# Side-chain swaps in a minibinder against an FAD/FMN-containing dehydrogenase

The binder covers a largely hydrophobic helical patch, and the loops beside it, on an FAD/FMN-containing dehydrogenase from Betaproteobacteria. All structures and binding outcomes here come from computation rather than experiment.

Target sequence: MQAKTLLPLLFVACSLSAQAQTTPLRAGDALPALTLKDQHDKPAVVPADLRQVVFAADNGGAGLVTGWLDAQPKDWLQQTKRIYLADIHKMPGLITRMFALPKLRDKPYPIVLGREEADLAAFPRKKDCVTLLPVSAGKLGEAVFACDAQSLQGALK

Starting binder: GVPVSKEHIKYLEDIANSKDARELLLKLDEEFESDIAQMPQNLEDEAVSKETAEEFMAFYEEFQKVAEDWFAREAANQ

Predicted structure:
Amino acid sequence: MQAKTLLPLLFVACSLSAQAQTTPLRAGDALPALTLKDQHDKPAVVPADLRQVVFAADNGGAGLVTGWLDAQPKDWLQQTKRIYLADIHKMPGLITRMFALPKLRDKPYPIVLGREEADLAAFPRKKDCVTLLPVSAGKLGEAVFACDAQSLQGALK
Amino acid sequence: GVPVSKEHIKYLEDIANSKDARELLLKLDEEFESDIAQMPQNLEDEAVSKETAEEFMAFYEEFQKVAEDWFAREAANQ
Repeated sequence: MQAKTLLPLLFVACSLSAQAQTTPLRAGDALPALTLKDQHDKPAVVPADLRQVVFAADNGGAGLVTGWLDAQPKDWLQQTKRIYLADIHKMPGLITRMFALPKLRDKPYPIVLGREEADLAAFPRKKDCVTLLPVSAGKLGEAVFACDAQSLQGALK
Repeated sequence: GVPVSKEHIKYLEDIANSKDARELLLKLDEEFESDIAQMPQNLEDEAVSKETAEEFMAFYEEFQKVAEDWFAREAANQ
């Protein structure tokens, strides 16, 4: 019951604490450090005055964001203090390399990519919707889901 | 059907003309098999569009032709 029993538990506890995010981000939470890369393998640029995260977790959400951004000036994200995050970790490796990444690289705006399951797992999501997260002083506001082009346009104007 | 892009055809030609062609073709076959095995779930989850899946399968068919020709030529030269 002495010190030998405590050493194994300490190693197990340290291992487990490194692996899990169990709840989605909520209003009031700090925006996590975005140590991800864009579609050109360049580090994400997160402005200090960031006002909103635009997040797509699937093909339906990504299509909505692409439809909006393709109609805007190429620097619209920068001008409006927004960042676009796309979770593509479920896309298979060869399809990602040969089909998805070339198309993403052709876009004139930065797209920050979640390539691994853990990268963007904490961000709230709804199937076929865009997640919009206000940011004020590094803290998240209430998530809004835009699930069609009209709703997205209304939320982004 | 679905045409294979000129960029994808060139990619396969570059692999087939490489000094490492055997290794690269065998590795690419493993990657195709892995992606194909995941495709039903990827389509259900909307991680891959139906259009992209069709384009991918056309690319796989072209790869099969290139690989079969390469290995047939290798066998003839043994």

The target's Pro92 leads into a helix bearing Leu94, Ile95, Arg97, Met98 and Phe99. Three binder helices gather around these residues, while a binder loop reaches the target's Asn59, Lys90 and Lys127. Each mutant is made from and compared with the incumbent, the best design so far.

1. With Glu31 to Trp and Phe56 to Arg, predicted engagement with the target fades sharply. Glu31, in helix 2, had formed a salt bridge with target Arg97, and Phe56, in helix 3, had covered target Leu94, Ile95 and Phe99. The mutant cannot be placed reliably, but losing the bridge and burying a charge are both plausible costs.

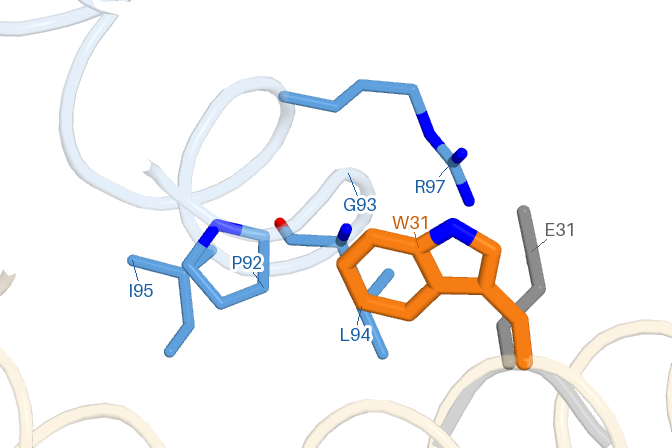
Glu31 to Trp, overlaid on the incumbent's pose near target Leu94 and Arg97, with the old side chain gray, the new orange and the target blue. Only one of the repeated predictions is pictured each time, with dashes for its possible hydrogen bonds; only those that persist from model to model count as bonds in the text.

2. For Glu31 to Tyr with Val48 to Ile, computed binding strength is far lower than the incumbent's. Loop residue Val48 had touched target Ile95. Isoleucine adds little bulk, whereas tyrosine removes the charge facing target Arg97, but no dependable model separates their effects.

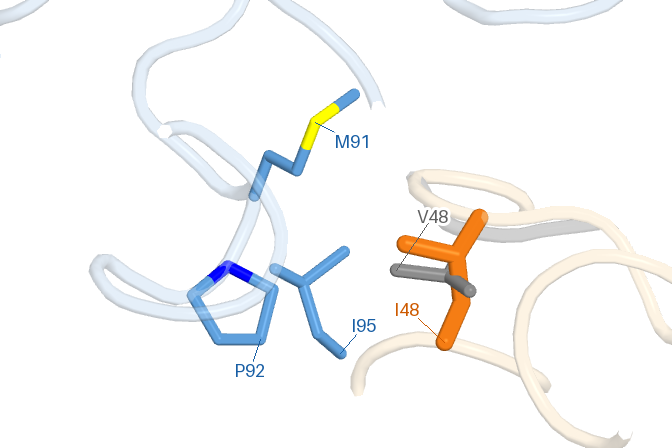
Val48 to Ile, beside target Met91, Pro92 and Ile95.

3. Gln38 to Glu with Phe59 to Asn is predicted to impair binding. In helix 2, position 38 nearly loses its contact with target Pro92. In helix 3, the ring of Phe59 had spanned target Met98 and Phe99, while the small, polar asparagine reaches only Met98, probably leaving hydrophobic surface uncovered.

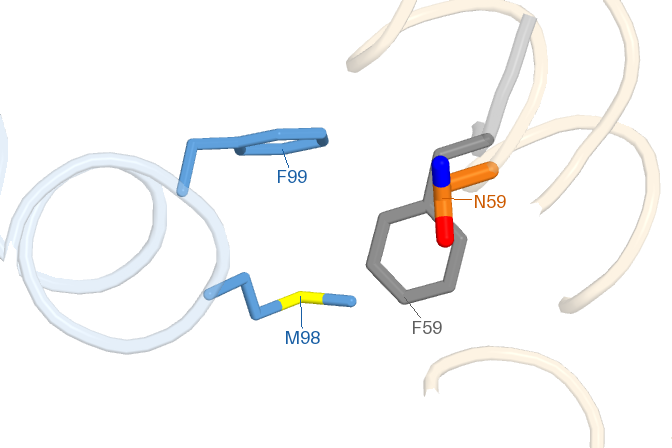
Phe59 to Asn, beside target Met98 and Phe99.

4. Following Glu31 to Lys and Glu46 to Ile, the target is expected to be bound far worse. Lys31 sets a positive charge beside target Arg97. In the loop, Ile46 gives up a salt bridge to target Lys127 and a backbone hydrogen bond to target Asn59. Both swaps plausibly spoil the match of charges.

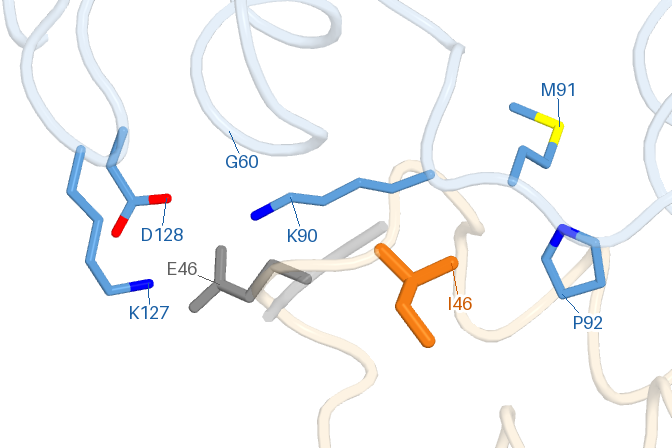
Glu46 to Ile, near target Lys90, Lys127 and Asp128.

5. Introduced together, Asn42 to Arg and Phe56 to His give an improved predicted affinity. Arg42, in helix 2, lies against target Lys90 and Pro92, forgoing asparagine's hydrogen bond to the Lys90 backbone. His56 keeps target Ile95 and Phe99 but loses Leu94, and binder Thr52 now meets Ile95. Neither swap can be credited alone, and both pass into the new incumbent.

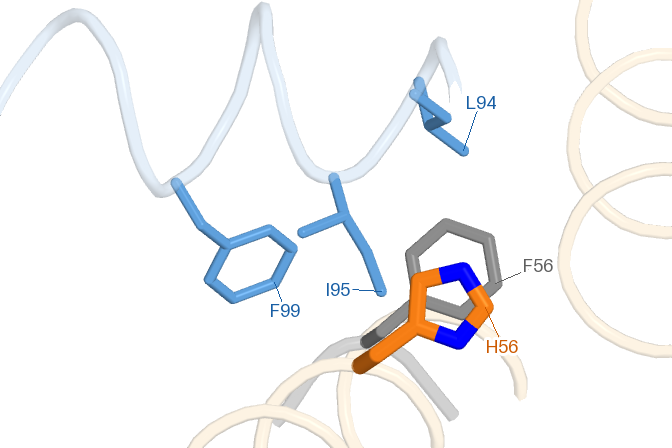
Phe56 to His, beside target Leu94, Ile95 and Phe99.

6. With Tyr11 to Trp and His56 to Phe, modelled engagement remains about steady. Phenylalanine regains target Leu94, while Trp11, in helix 1, stays on target Met98 but lacks tyrosine's hydrogen bond to Arg97. Gain and loss may cancel, and the incumbent stands.

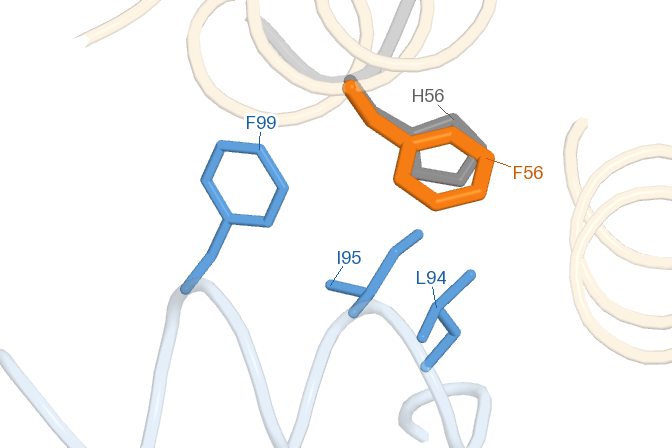
His56 to Phe, facing target Leu94, Ile95 and Phe99.

7. For Ala47 to Met with Val48 to Tyr, predicted binding strength is lower. Met47 adds a contact with target Asp58, and Tyr48 keeps valine's partners. However, binder Met39 and Thr52 leave target Ile95, and binder Asp45 loses its salt bridge to target Lys90, suggesting that a bulkier loop disturbs its neighbors.

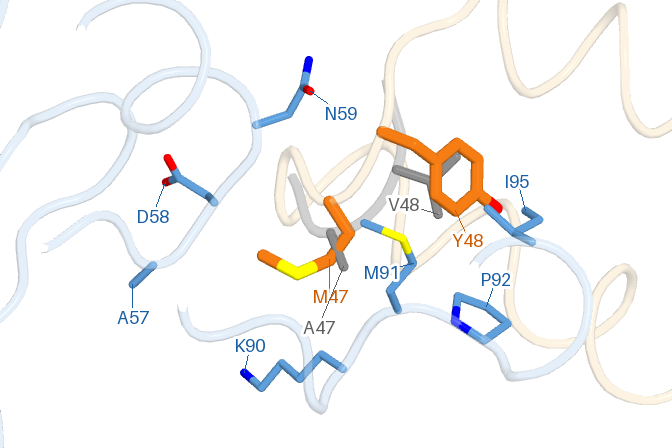
Ala47 to Met and Val48 to Tyr, near target Asp58, Lys90, Pro92 and Ile95.

8. Gln38 to Val with His56 to Phe is computed to improve binding. Valine keeps the contact with target Pro92, whose nonpolar ring should suit it, and phenylalanine recovers target Leu94. Binder Glu46 gains a salt bridge to target Lys127 as Asp45 loses its own. Both swaps join Arg42 in the new incumbent, though their separate shares are uncertain.

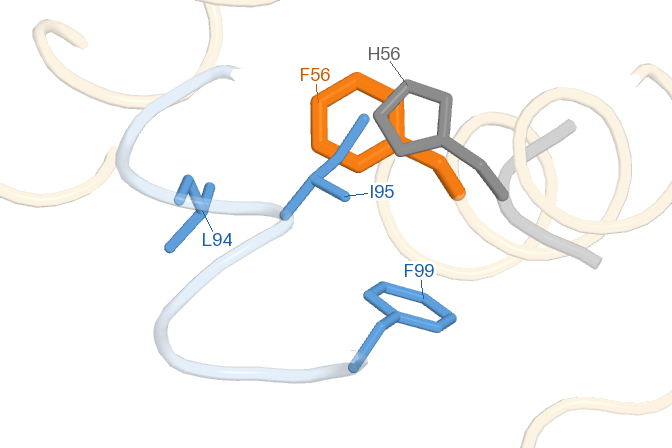
His56 to Phe, among target Leu94, Ile95 and Phe99.

9. Following Glu31 to Tyr and Phe32 to Tyr, the target is predicted to be bound far worse. Both helix 2 positions still touch target Leu94, but target Arg97 loses its salt bridge and its hydrogen bond with binder Tyr11. Packing apparently cannot replace these polar links, though the new hydroxyl at 32 may also cost something.

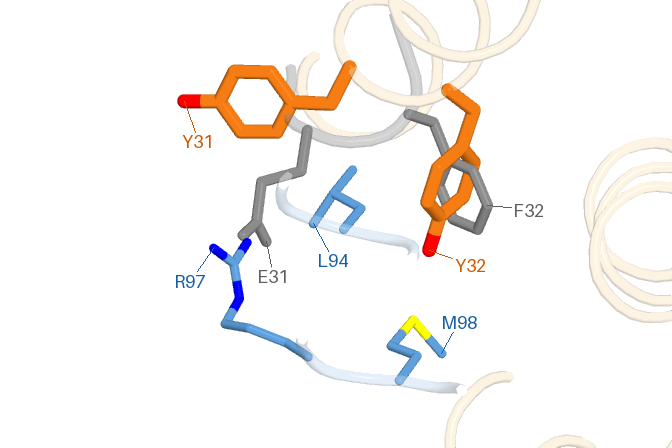
Glu31 to Tyr and Phe32 to Tyr, beside target Leu94, Arg97 and Met98.

10. Introduced together, Val38 to Gln and Arg42 to Ala leave computed affinity roughly conserved. Both positions still meet target Pro92. Alanine cannot reach target Lys90, but binder Asp45 pairs with that lysine again, perhaps compensating. The incumbent stays, although neither its valine nor its arginine seems indispensable.

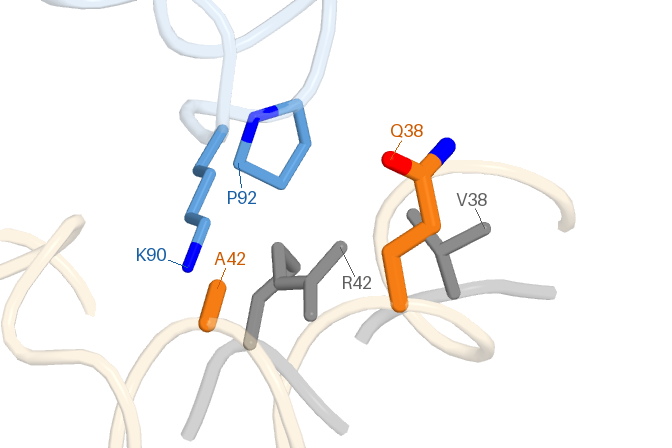
Arg42 to Ala and Val38 to Gln, beside target Lys90 and Pro92.

11. With Arg42 to Glu and Phe56 to Met, predicted engagement falls steeply. Glu42 loses touch with target Lys90 despite their opposite charges, and the binder loop's salt bridge to target Lys127 disappears. Methionine touches the same residues as phenylalanine, so any cost at 56 may lie in exchanging a rigid ring for a flexible chain.

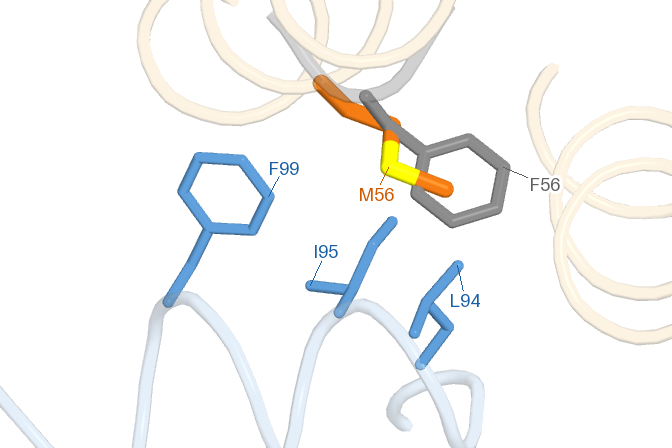
Phe56 to Met, beside target Leu94, Ile95 and Phe99.

12. For Arg42 to Gln with Thr52 to Tyr, modelled binding strength is far lower. Gln42 adds a hydrogen bond to the backbone of target Lys90. In helix 3, Thr52 had only grazed target Ile95, whereas tyrosine reaches target Met91, Ala100 and Lys103. These added contacts do not explain the decline.

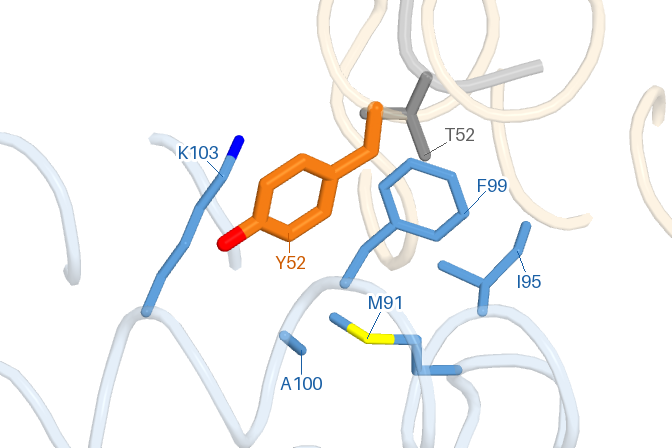
Thr52 to Tyr, near target Met91, Ile95, Ala100 and Lys103.

13. Leu28 to Gln with Glu55 to Leu is predicted to have little effect on binding. Position 28, in helix 2, largely releases target Leu94, while Leu55, in helix 3, rests on target Phe99 as glutamate did. Both sites seem tolerant, and neither swap is kept.

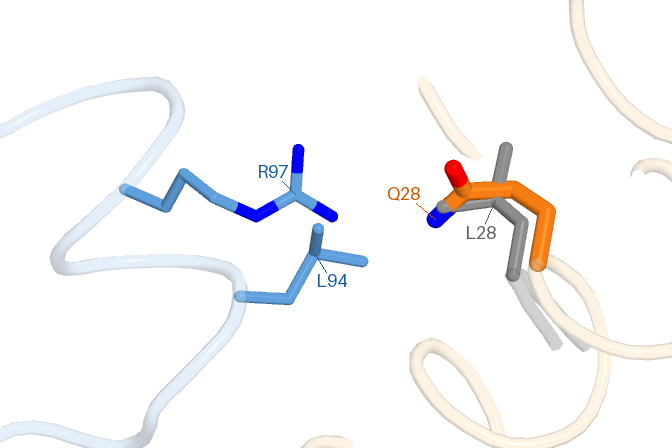
Leu28 to Gln, near target Leu94 and Arg97.

14. Following Glu55 to Arg and Phe56 to Lys, the target is expected to be held far more weakly. Both original residues had leaned on target Phe99, and the mutant yields no trustworthy arrangement. Lysine would bring charge into the hydrophobic patch, and arginine might repel target Lys103.

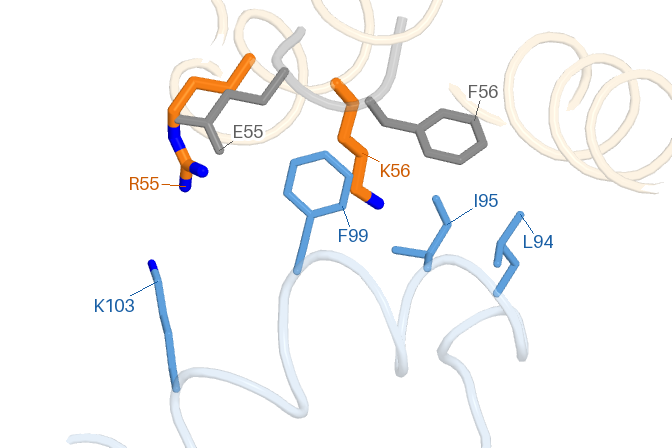
Phe56 to Lys and Glu55 to Arg, near target Leu94, Ile95, Phe99 and Lys103.

15. Introduced together, Arg42 to Tyr and Phe56 to Tyr severely compromise predicted affinity. Tyr42 loses target Lys90, while Tyr56 keeps phenylalanine's partners. Binder Asp35 also loses hydrogen bonds to the backbone of target Gly93 and Leu94, possibly because accommodating the hydroxyl at 56 shifts the fit.

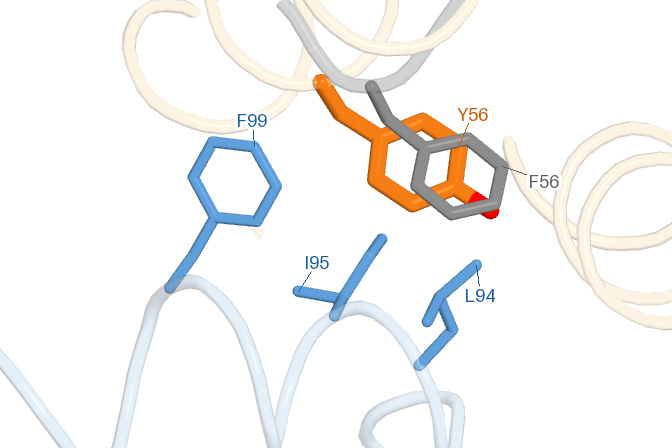
Phe56 to Tyr, beside target Leu94, Ile95 and Phe99.

16. With Ala47 to Leu and Phe56 to Ala, computed engagement weakens greatly. Leu47 reaches target Asp58 but loses the backbone hydrogen bond to target Asn59. Ala56 falls short of target Leu94 and probably leaves a cavity where the ring sat.

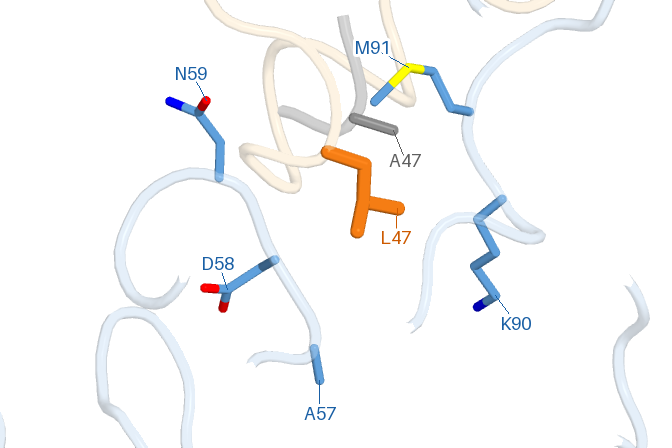
Ala47 to Leu, near target Asp58, Asn59 and Lys90.

17. For Asp35 to His with Glu55 to Val, predicted binding strength is far below the incumbent's. Asp35, in helix 2, had hydrogen-bonded to the backbone of target Gly93, Leu94 and Ile95, where the start of a helix offers amides suited to a carboxylate. No reliable complex emerges. Since position 55 accepts leucine in mutant 13, losing this helix cap is the likelier cause.

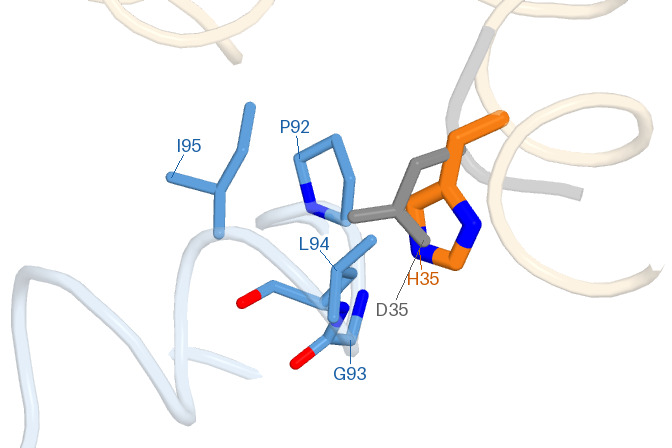
Asp35 to His, beside target Pro92, Gly93, Leu94 and Ile95.

18. Glu31 to Phe with Phe32 to Met is computed to impair binding severely. Both original side chains had touched target Leu94, and the mutant's placement is uncertain. Removing the acid that pairs with target Arg97 is a plausible cause, shared by every mutant altered at 31.

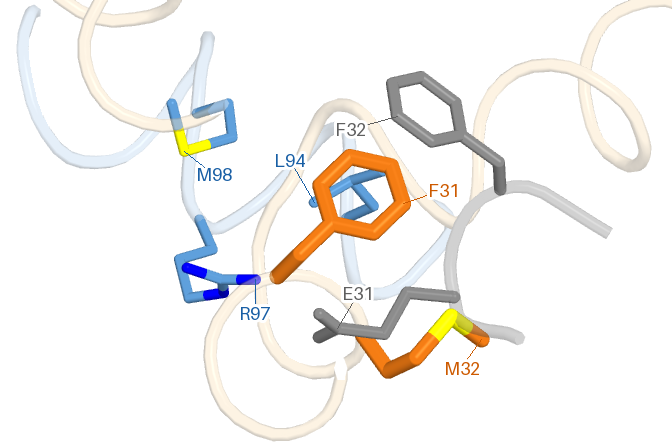
Glu31 to Phe and Phe32 to Met, overlaid on the incumbent's pose near target Leu94, Arg97 and Met98.

Mutant 8 ranks best overall. It differs from the start by Gln38 to Val and Asn42 to Arg, has a confidently modelled interface and is predicted to bind far better.

Final binder: GVPVSKEHIKYLEDIANSKDARELLLKLDEEFESDIAVMPQRLEDEAVSKETAEEFMAFYEEFQKVAEDWFAREAANQ

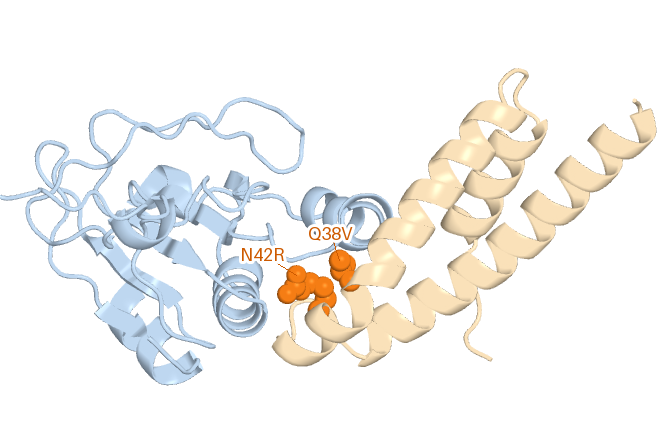
The final complex, with the target pale blue, the binder pale orange and the side chains that differ from the start as orange spheres.

Against this target, the predictions favor hydrophobic cover held in place by acids. Binder Phe32, Met39, Phe56 and Phe59 enclose target Leu94, Ile95, Met98 and Phe99, helped by binder His8 and Tyr11. Binder Asp35 caps the target helix, while Glu31 and Glu46 pair with target Arg97 and Lys127. Position 56 does best with phenylalanine or histidine. Beside target Pro92, binder Val38 with Arg42 serves about as well as Gln38 with Ala42.

Because the swaps come in pairs, individual preferences remain inferences. With that caution, the predictions favor keeping the acids at binder positions 31, 35 and 46 and the ring at 59, avoiding large side chains at 47, 48 and 52, and keeping charge, a hydroxyl, a flexible chain or a cavity away from position 56.